Designing a minibinder against the flagellar protein FliJ

The binder covers a surface of FliJ from Spirochaetales that is formed by two helices and a loop near the N-terminus. Leucines and valines offer a hydrophobic patch there, bordered mostly by lysines and arginines.

Target sequence: MKRFRFNLEKLLELRRFAEEEAERELARAIGELSELERRLASLAEERVQVARERFSHPHSVAELRHLELYLLRLDQQKEKLLEAMAIASQNVERARQNYLEASRDKRVVEKLKEKKHSQYRKELFKEETRLLDDLGGRKRPLLSDAPEERSL

Starting binder, 89 residues: MSKRERLIAEGRRLREDYIRKAKKVGDEDELIDLFIDLLNDFADVVEEIEDDDDDDDDDDDDEDLEKLIAAFYEAFFKALREQLKRLRQ

Predicted structure:
């Protein structure tokens, strides 16, 4: 009967696939945020170097003008990075919630499979106990019985 | 009554029972335990329907039953998600 094939194994495989897909999306979102964080750190180091150069010795008016323009460009880049990081952070949180949901769904099906398997083993054990009681009560030679029925 | 009709009636009943019980709980762990009971009861219904020899010659297609079973599992997970959203508010 096809009932067994649809049951828990197919359901579990669908939930595993959903969890794996959500995990990949989370890893992608984290990677995007981490890259932006690295770019921001690099930008912050550049700003420190400009400040160090500005105050390390006297500069001409032309040199100070170039430093000021470069700082303005760094500040504009910083503002754009901060905006992108806010969006990327929201994407990470959304992907994290999706992953937790998919992981919960998979774990629920795993618990169901364990519950069903435990129920099956209990029924099998009850049947074996009944068979052993019948055999023990009979105390007759069982060698003439068909071996296939005893290979449970 | 056909295997399909029995499955629909029992699946709907189990889903409604879950939703009714779930509205009374405020704990996610208990909500999930109730949901596992729903899934287990539905799996038992599927097993009972396939053990019924009377319905083998009915107009039910095994492939159609498999699709219906899958649809009920998806509906059950949707109900779980809705109840979990309720608790987070």
């Amino acid at each position: 009967m096809k009932r067994f094939r649809f049951n828990l194994e197919k359901l579990l495989e669908l939930r595993r696939f959903a969890e794996e897909e959500a995990e990949r999306e989370l890893a992608r979102a984290i990677g995007e945020l981490s890259e932006l964080e690295r770019r921001l750190a690099s930008l912050a180091e550049e700003r420190v170097q400009v400040a160090r150069e500005r105050f390390s010795h006297p500069h001409s008016v032309a040199e100070l003008r170039h430093l000021e323009l470069y700082l303005l460009r760094l500040d504009q880049q910083k503002e754009k990075l901060l905006e992108a990081m806010a969006i990327a952070s929201q994407n990470v949180e959304r992907a994290r919630q999706n992953y937790l949901e998919a992981s919960r769904d998979k774990r629920v099906v795993e618990k169901l499979k364990e519950k069903k398997h435990s129920q099956y083993r209990k029924e099998l054990f009850k049947e074996e106990t009944r068979l052993l009681d019948d055999l023990g009560g009979r105390k007759r030679p069982l060698l003439s019985d068909a071996p296939e029925e005893r290979s449970l | 009554m056909s295997k399909r009709e029995r499955l629909i009636a029992e699946g709907r009943r189990l889903r409604e029972d879950y939703i009714r019980k779930a509205k009374k709980v405020g704990d996610e762990d208990e909500l999930i335990d109730l949901f596992i009971d729903l899934l287990n009861d539905f799996a038992d219904v599927v097993e009972e329907i396939e053990d019924d020899d009377d319905d083998d010659d009915d107009d039910d297609d095994d492939e159609d039953l498999e699709k219906l079973i899958a649809a009920f599992y998806e509906a059950f997970f949707k109900a779980l998600r809705e109840q979990l959203k309720r608790l987070r508010q």

All structures and outcomes here are computed predictions, and none has been measured. Each trial mutates the parent sequence, the best design so far. Mutated residues always belong to the binder, and the partners they contact belong to the target.

1. In binder helix 3, Y73 rests on F6 and L11, F77 on R15, D105 and V109, and L84 on R104. What does Y73Q/F77L/L84D do? Result: The modelled interaction gets much weaker, and the parent stays. No reliable pose emerges, so there are no new contacts to read. Removing so much hydrophobic surface at once may be the cause.

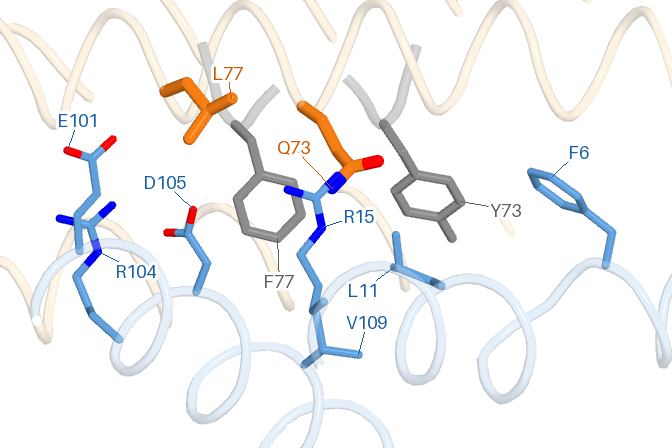
F77L and Y73Q laid onto the parent's pose near target F6, L11, R15, D105 and V109, with old side chains gray, new ones orange and target residues blue. The close-ups each come from a single predicted structure, whose polar contacts are dashed; the text goes by what most predictions agree on, which may be fewer bonds.

2. E47 in helix 2 has no lasting partner, while F77 and L84 lie against the target's helices. How does E47L/F77L/L84K fare? Result: It is predicted to weaken binding greatly and is dropped. Again the binder finds no dependable placement. A lysine at 84 might be repelled by R104, though the mutations cannot be separated.

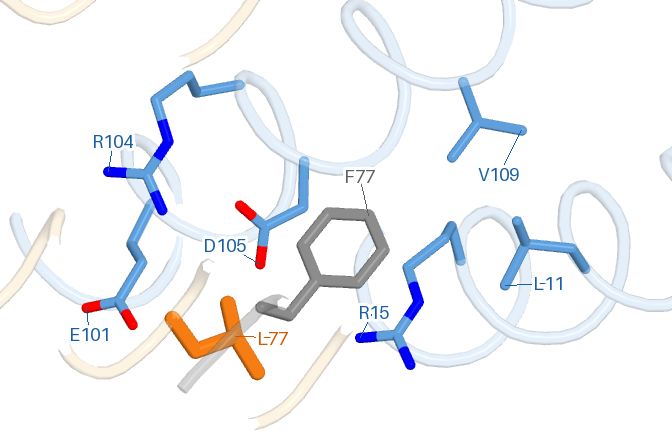
F77L laid onto the parent's pose near target L11, R15, D105 and V109.

3. In helix 2, I36 leans on K111 and D44 forms a salt bridge with K116. L84 touches R104. What follows from I36L/D44L/L84Y? Result: Predicted binding weakens, so the parent is kept. The pose shifts, L36 moves onto V108 and L112, and Y84 remains on R104. L44 has no steady partner, and the lost salt bridge is a plausible cost.

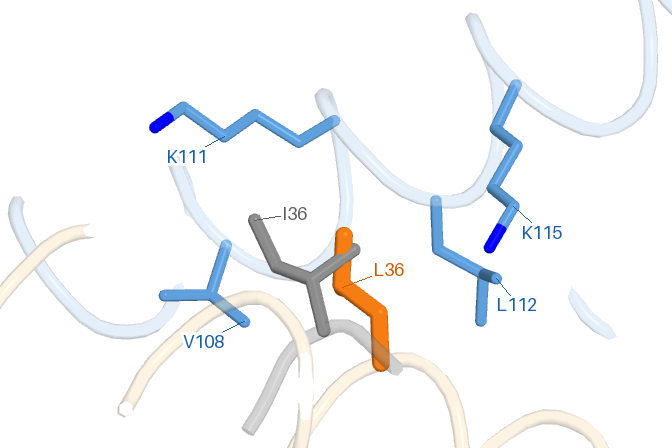
I36L with target V108, K111, L112 and K115.

4. In helix 2, I32 lies on R104 and D37 pairs with K115. R81 in helix 3 bridges to E101 and D105 but sits near the positive R15. Does I32Q/D37E/R81E change the picture? Result: The modelled interaction is about as strong as before, and the parent remains. Q32 only grazes the target, E37 loses the pairing, and E81 sits near the negative E101. The contacts do not explain why this costs so little.

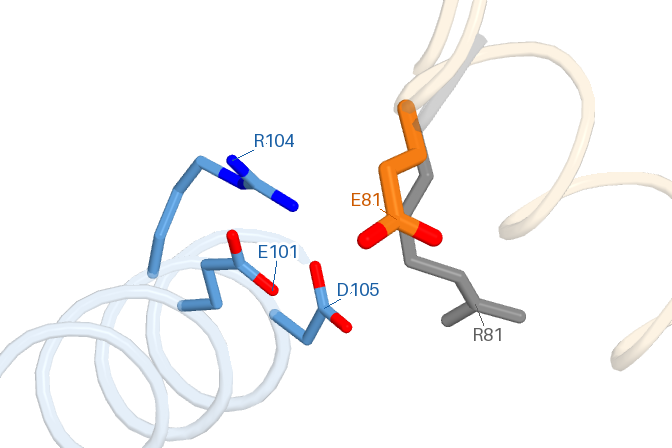
R81E with target E101, R104 and D105.

5. R81 still has its salt bridges to E101 and D105, and R15 as a like-charged neighbor. What happens with R81H alone? Result: This mutation is predicted to strengthen binding, and it enters the parent sequence. H81 lies against both acids and hydrogen bonds to them. A shorter, largely neutral side chain probably keeps those partners while avoiding repulsion from R15.

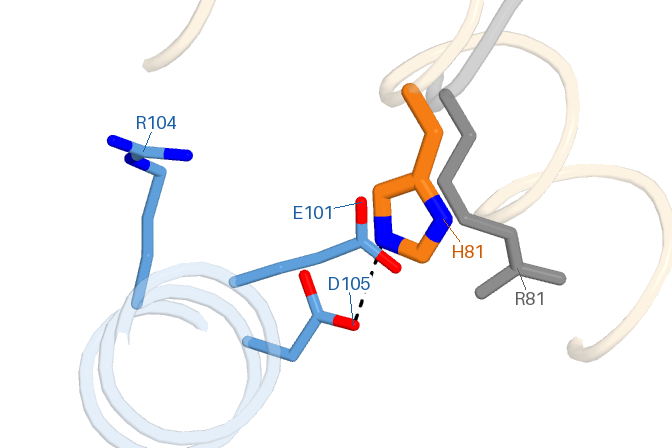
R81H with target E101, R104 and D105.

6. I32 touches R104, A43 in helix 2 brushes K116, and A70 in helix 3 has no steady contact. What comes of I32E/A43S/A70L? Result: The modelled interaction gets stronger, and all three are carried forward. E32 forms salt bridges with R104, R107 and K111 and rests on V108. L70 reaches L14, while S43 skims L8 and K116. Binder E47 and D51 pick up K116 and R5, respectively, and binder N40 loses its hydrogen bond to K116. Charge matching and added hydrophobic contact may both contribute.

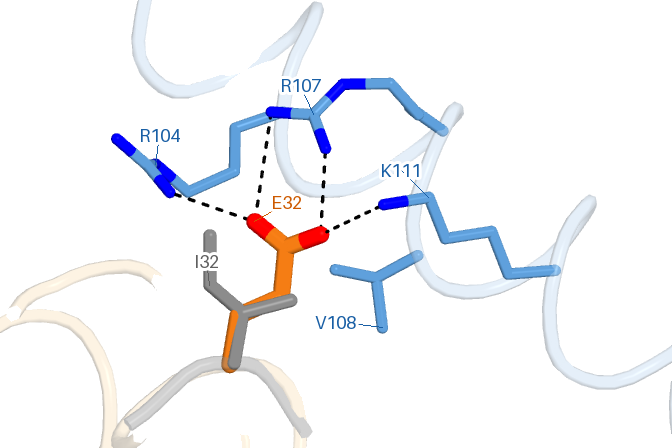
I32E with target R104, R107, V108 and K111.

7. V46 in helix 2 makes no lasting contact. Does the extra carbon of V46I matter? Result: Predicted binding is essentially unchanged, and the mutation is set aside. I46 just reaches N7, and binder D51 loses its bridge to R5. So light a touch probably adds little.

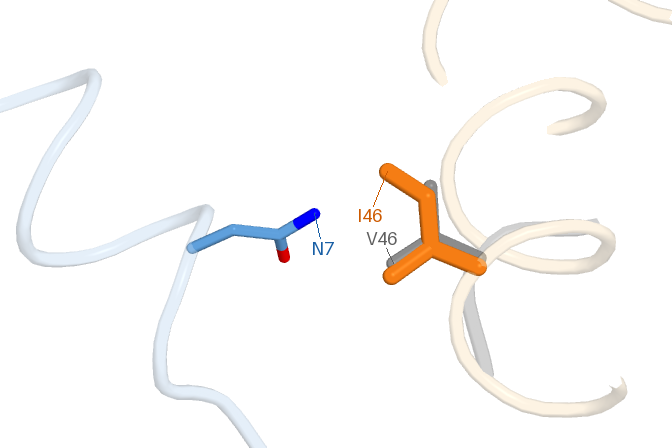
V46I with target N7.

8. E47 now pairs with K116, Y73 lies on L11, and E74 in helix 3 pairs with R15. Each side chain shrinks in E47D/Y73A/E74D, but to what effect? Result: The set is predicted to strengthen binding and becomes the parent sequence. D47 hydrogen bonds to N7, while A73 keeps L11 and D74 keeps R15. Binder S43 gains a backbone hydrogen bond to N7 and settles on L8, and binder N40 regains its bond to K116. Binder D51 lets go of R5, and binder H81 loses its bond to E101. Smaller side chains may let the binder sit closer to the target's loop.

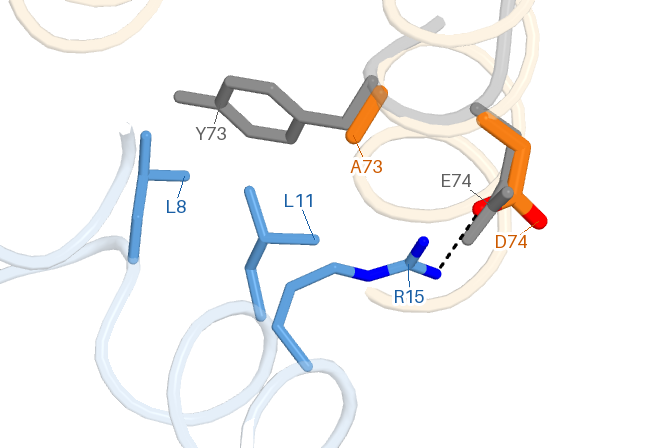
Y73A and E74D with target L8, L11 and R15.

9. Along helix 2, I36 contacts K111, L39 contacts L112, and S43 hydrogen bonds to N7 while resting on L8. What does I36Y/L39Y/S43T bring? Result: Binding is predicted to weaken sharply, and the parent stands. The tyrosines reach further, Y36 to K115 and Y39 to L11, and T43 bonds to K116 in place of N7. Binder E32 and D37 lose their bridges to K111 and K115. The added bulk likely disturbs a close fit.

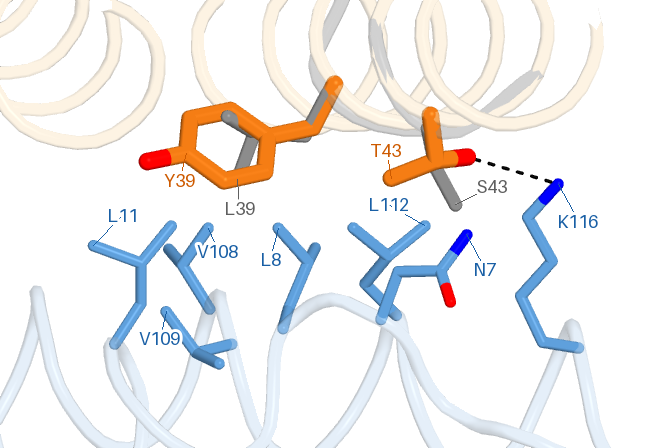
S43T and L39Y with target N7, L8, L11, V108, V109, L112 and K116.

10. E50 in helix 2 forms a salt bridge with R5. What if E50D shortens it? Result: The modelled interaction holds level, and the parent is retained. D50 has no steady partner, which suggests that this bridge at the edge of the site contributes little.

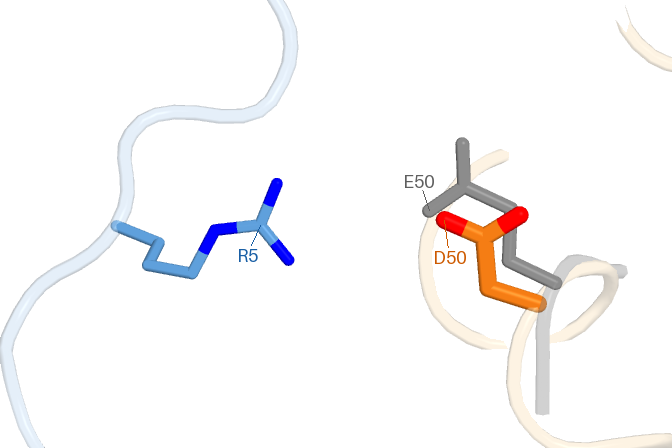
E50D with target R5.

11. D52, in a loop, has no steady contact, and E66 in helix 3 grazes K10. F77 spans L11, R15, D105 and V109. How does D52S/E66Q/F77L compare? Result: No real change in binding is predicted, so the parent stays. S52 and Q66 behave like their predecessors, while L77 keeps only R15 and D105. Binder L39 now reaches V109 and binder I36 reaches V108, perhaps compensating. Leucine is tolerated here, so F77L alone may not account for trials 1 and 2.

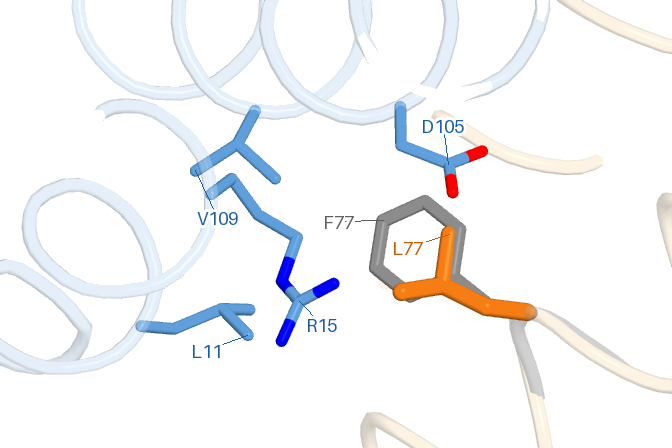
F77L with target L11, R15, D105 and V109.

12. N40 in helix 2 lies on L112 and K115 and bonds to K116. S43 engages N7 and L8, and E66 brushes K10. Where does N40Q/S43M/E66Y lead? Result: The modelled interaction gets weaker, and the variant is discarded. Q40 moves its hydrogen bond to K115, and Y66 rests on K10. M43 touches F6, N7, L8, L112 and K116 but makes no hydrogen bond to N7. Binder V46, E50 and L70 each lose a contact, possibly because methionine props the surfaces apart.

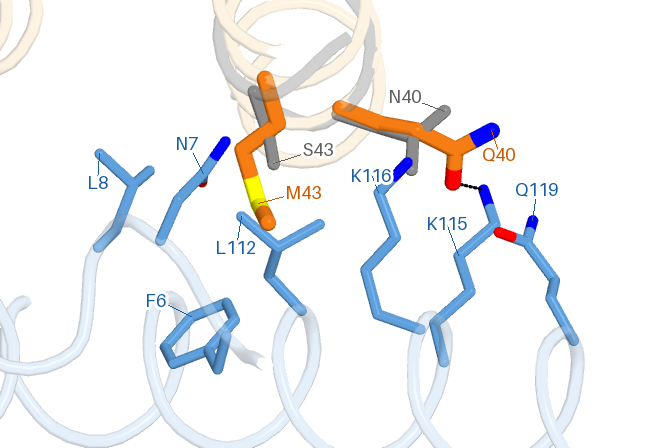
S43M and N40Q with target F6, N7, L8, L112, K115, K116 and Q119.

13. E32 pairs with R104, R107 and K111, S43 bonds to N7, and D44 pairs with K116. What is the effect of E32F/S43E/D44Y? Result: Predicted binding is far weaker, leaving the parent in place. The binder takes a different pose, with F32 on V108, K111, L112 and K115, E43 paired with R5, and Y44 without a steady partner. Losing polar anchors at both ends of the helix probably lets it move.

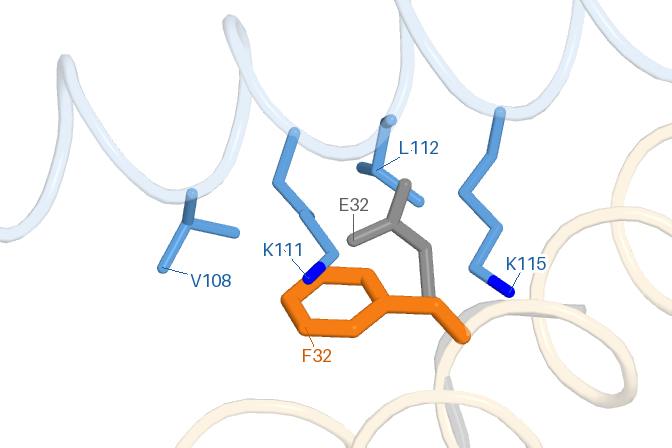
E32F with target V108, K111, L112 and K115, the old binder laid onto the new pose.

14. S43 holds N7, D74 pairs with R15, and H81 lies on E101 and D105, bonding to the latter. How does S43T/D74Y/H81N turn out? Result: It is predicted to weaken binding and is not kept. T43 retains the backbone bond to N7 and adds a bond to K116. Y74 hardly meets R15, and N81 bonds to E101 and R104. Binder E28 and E32 both lose their bridges to R104, and the lost charge pairs may outweigh the new bonds.

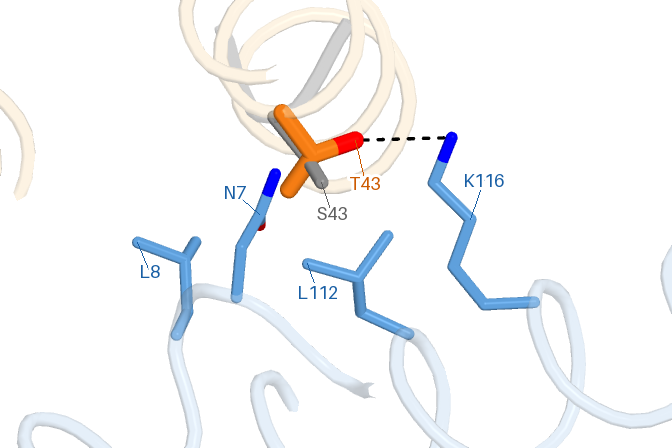
S43T with target N7, L8, L112 and K116.

15. F35 in helix 2 sits on V108, E50 pairs with R5, and I69 in helix 3 skims L8. What does F35L/E50D/I69L change? Result: Modelled binding stays about the same, as does the parent. L35 keeps V108, L69 rests on L8, and D50 only brushes R5. Binder F77 trades L11 for V108, and binder E32 loses its bridge to K111. Leucine seems an adequate substitute at both hydrophobic positions.

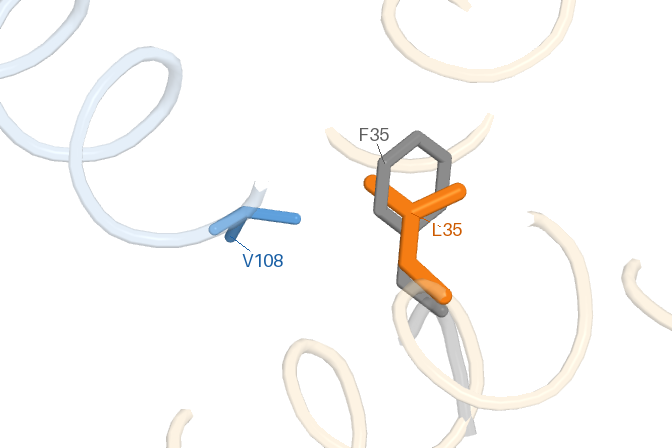
F35L with target V108.

16. L39 touches L112, D44 pairs with K116, and F77 covers L11, R15, D105 and V109. What results from L39Y/D44A/F77Y? Result: The modelled interaction becomes much weaker, and the variant is dropped. Y39 extends to L8 and L11, and A44 scarcely reaches K116. Y77 bonds to the backbone of D105 but leaves L11 and V109. Binder S43 comes off L8, and binder H81 no longer rests on D105. Crowding and the lost salt bridge are both plausible causes.

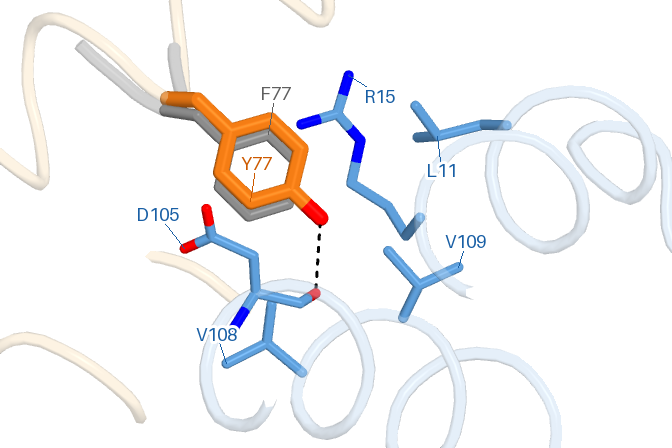
F77Y with target L11, R15, D105, V108 and V109.

The best design is the parent from trial 8, carrying I32E/A43S/E47D/A70L/Y73A/E74D/R81H. It is predicted to bind far more strongly than the starting design, with a confidently modelled interface.

Final sequence: MSKRERLIAEGRRLREDYIRKAKKVGDEDELEDLFIDLLNDFSDVVDEIEDDDDDDDDDDDDEDLEKLILAFADAFFKALHEQLKRLRQ

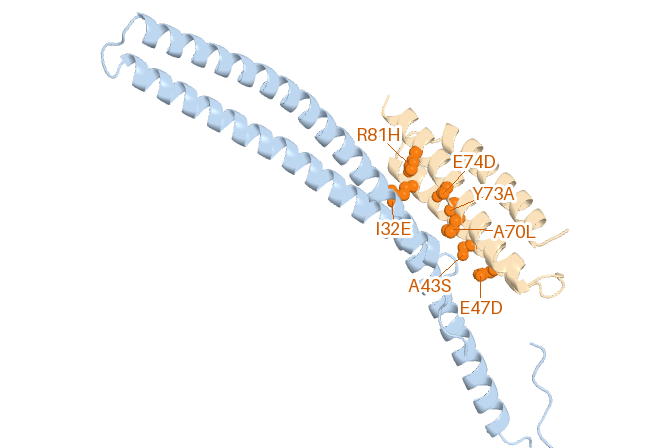
The whole final complex, with the target pale blue, the binder pale orange and side chains that differ from the start as orange spheres.

The predictions favor a hydrophobic center on binder helices 2 and 3. Positions 35, 36, 39, 70 and 77 cover target V108, K111, L112, L11, L14 and V109. Leucine can replace phenylalanine at 35 or 77, and alanine suffices at 73. Around this center they favor acids facing the target's positive border: position 32 toward R104, R107 and K111, position 44 toward K116, and position 74 toward R15. The salt bridges from 37 and 50 appear dispensable. Small polar side chains at 43 and 47 suit target N7, and histidine at 81 suits E101 and D105.

The changes to avoid are tyrosine at 39, anything larger than serine at 43, loss of the acid at 44, and charged or aromatic replacements for leucine at 84. Each appears only in variants with weaker predicted binding, though always alongside other mutations. Among the gains, only R81H is established by a single mutation.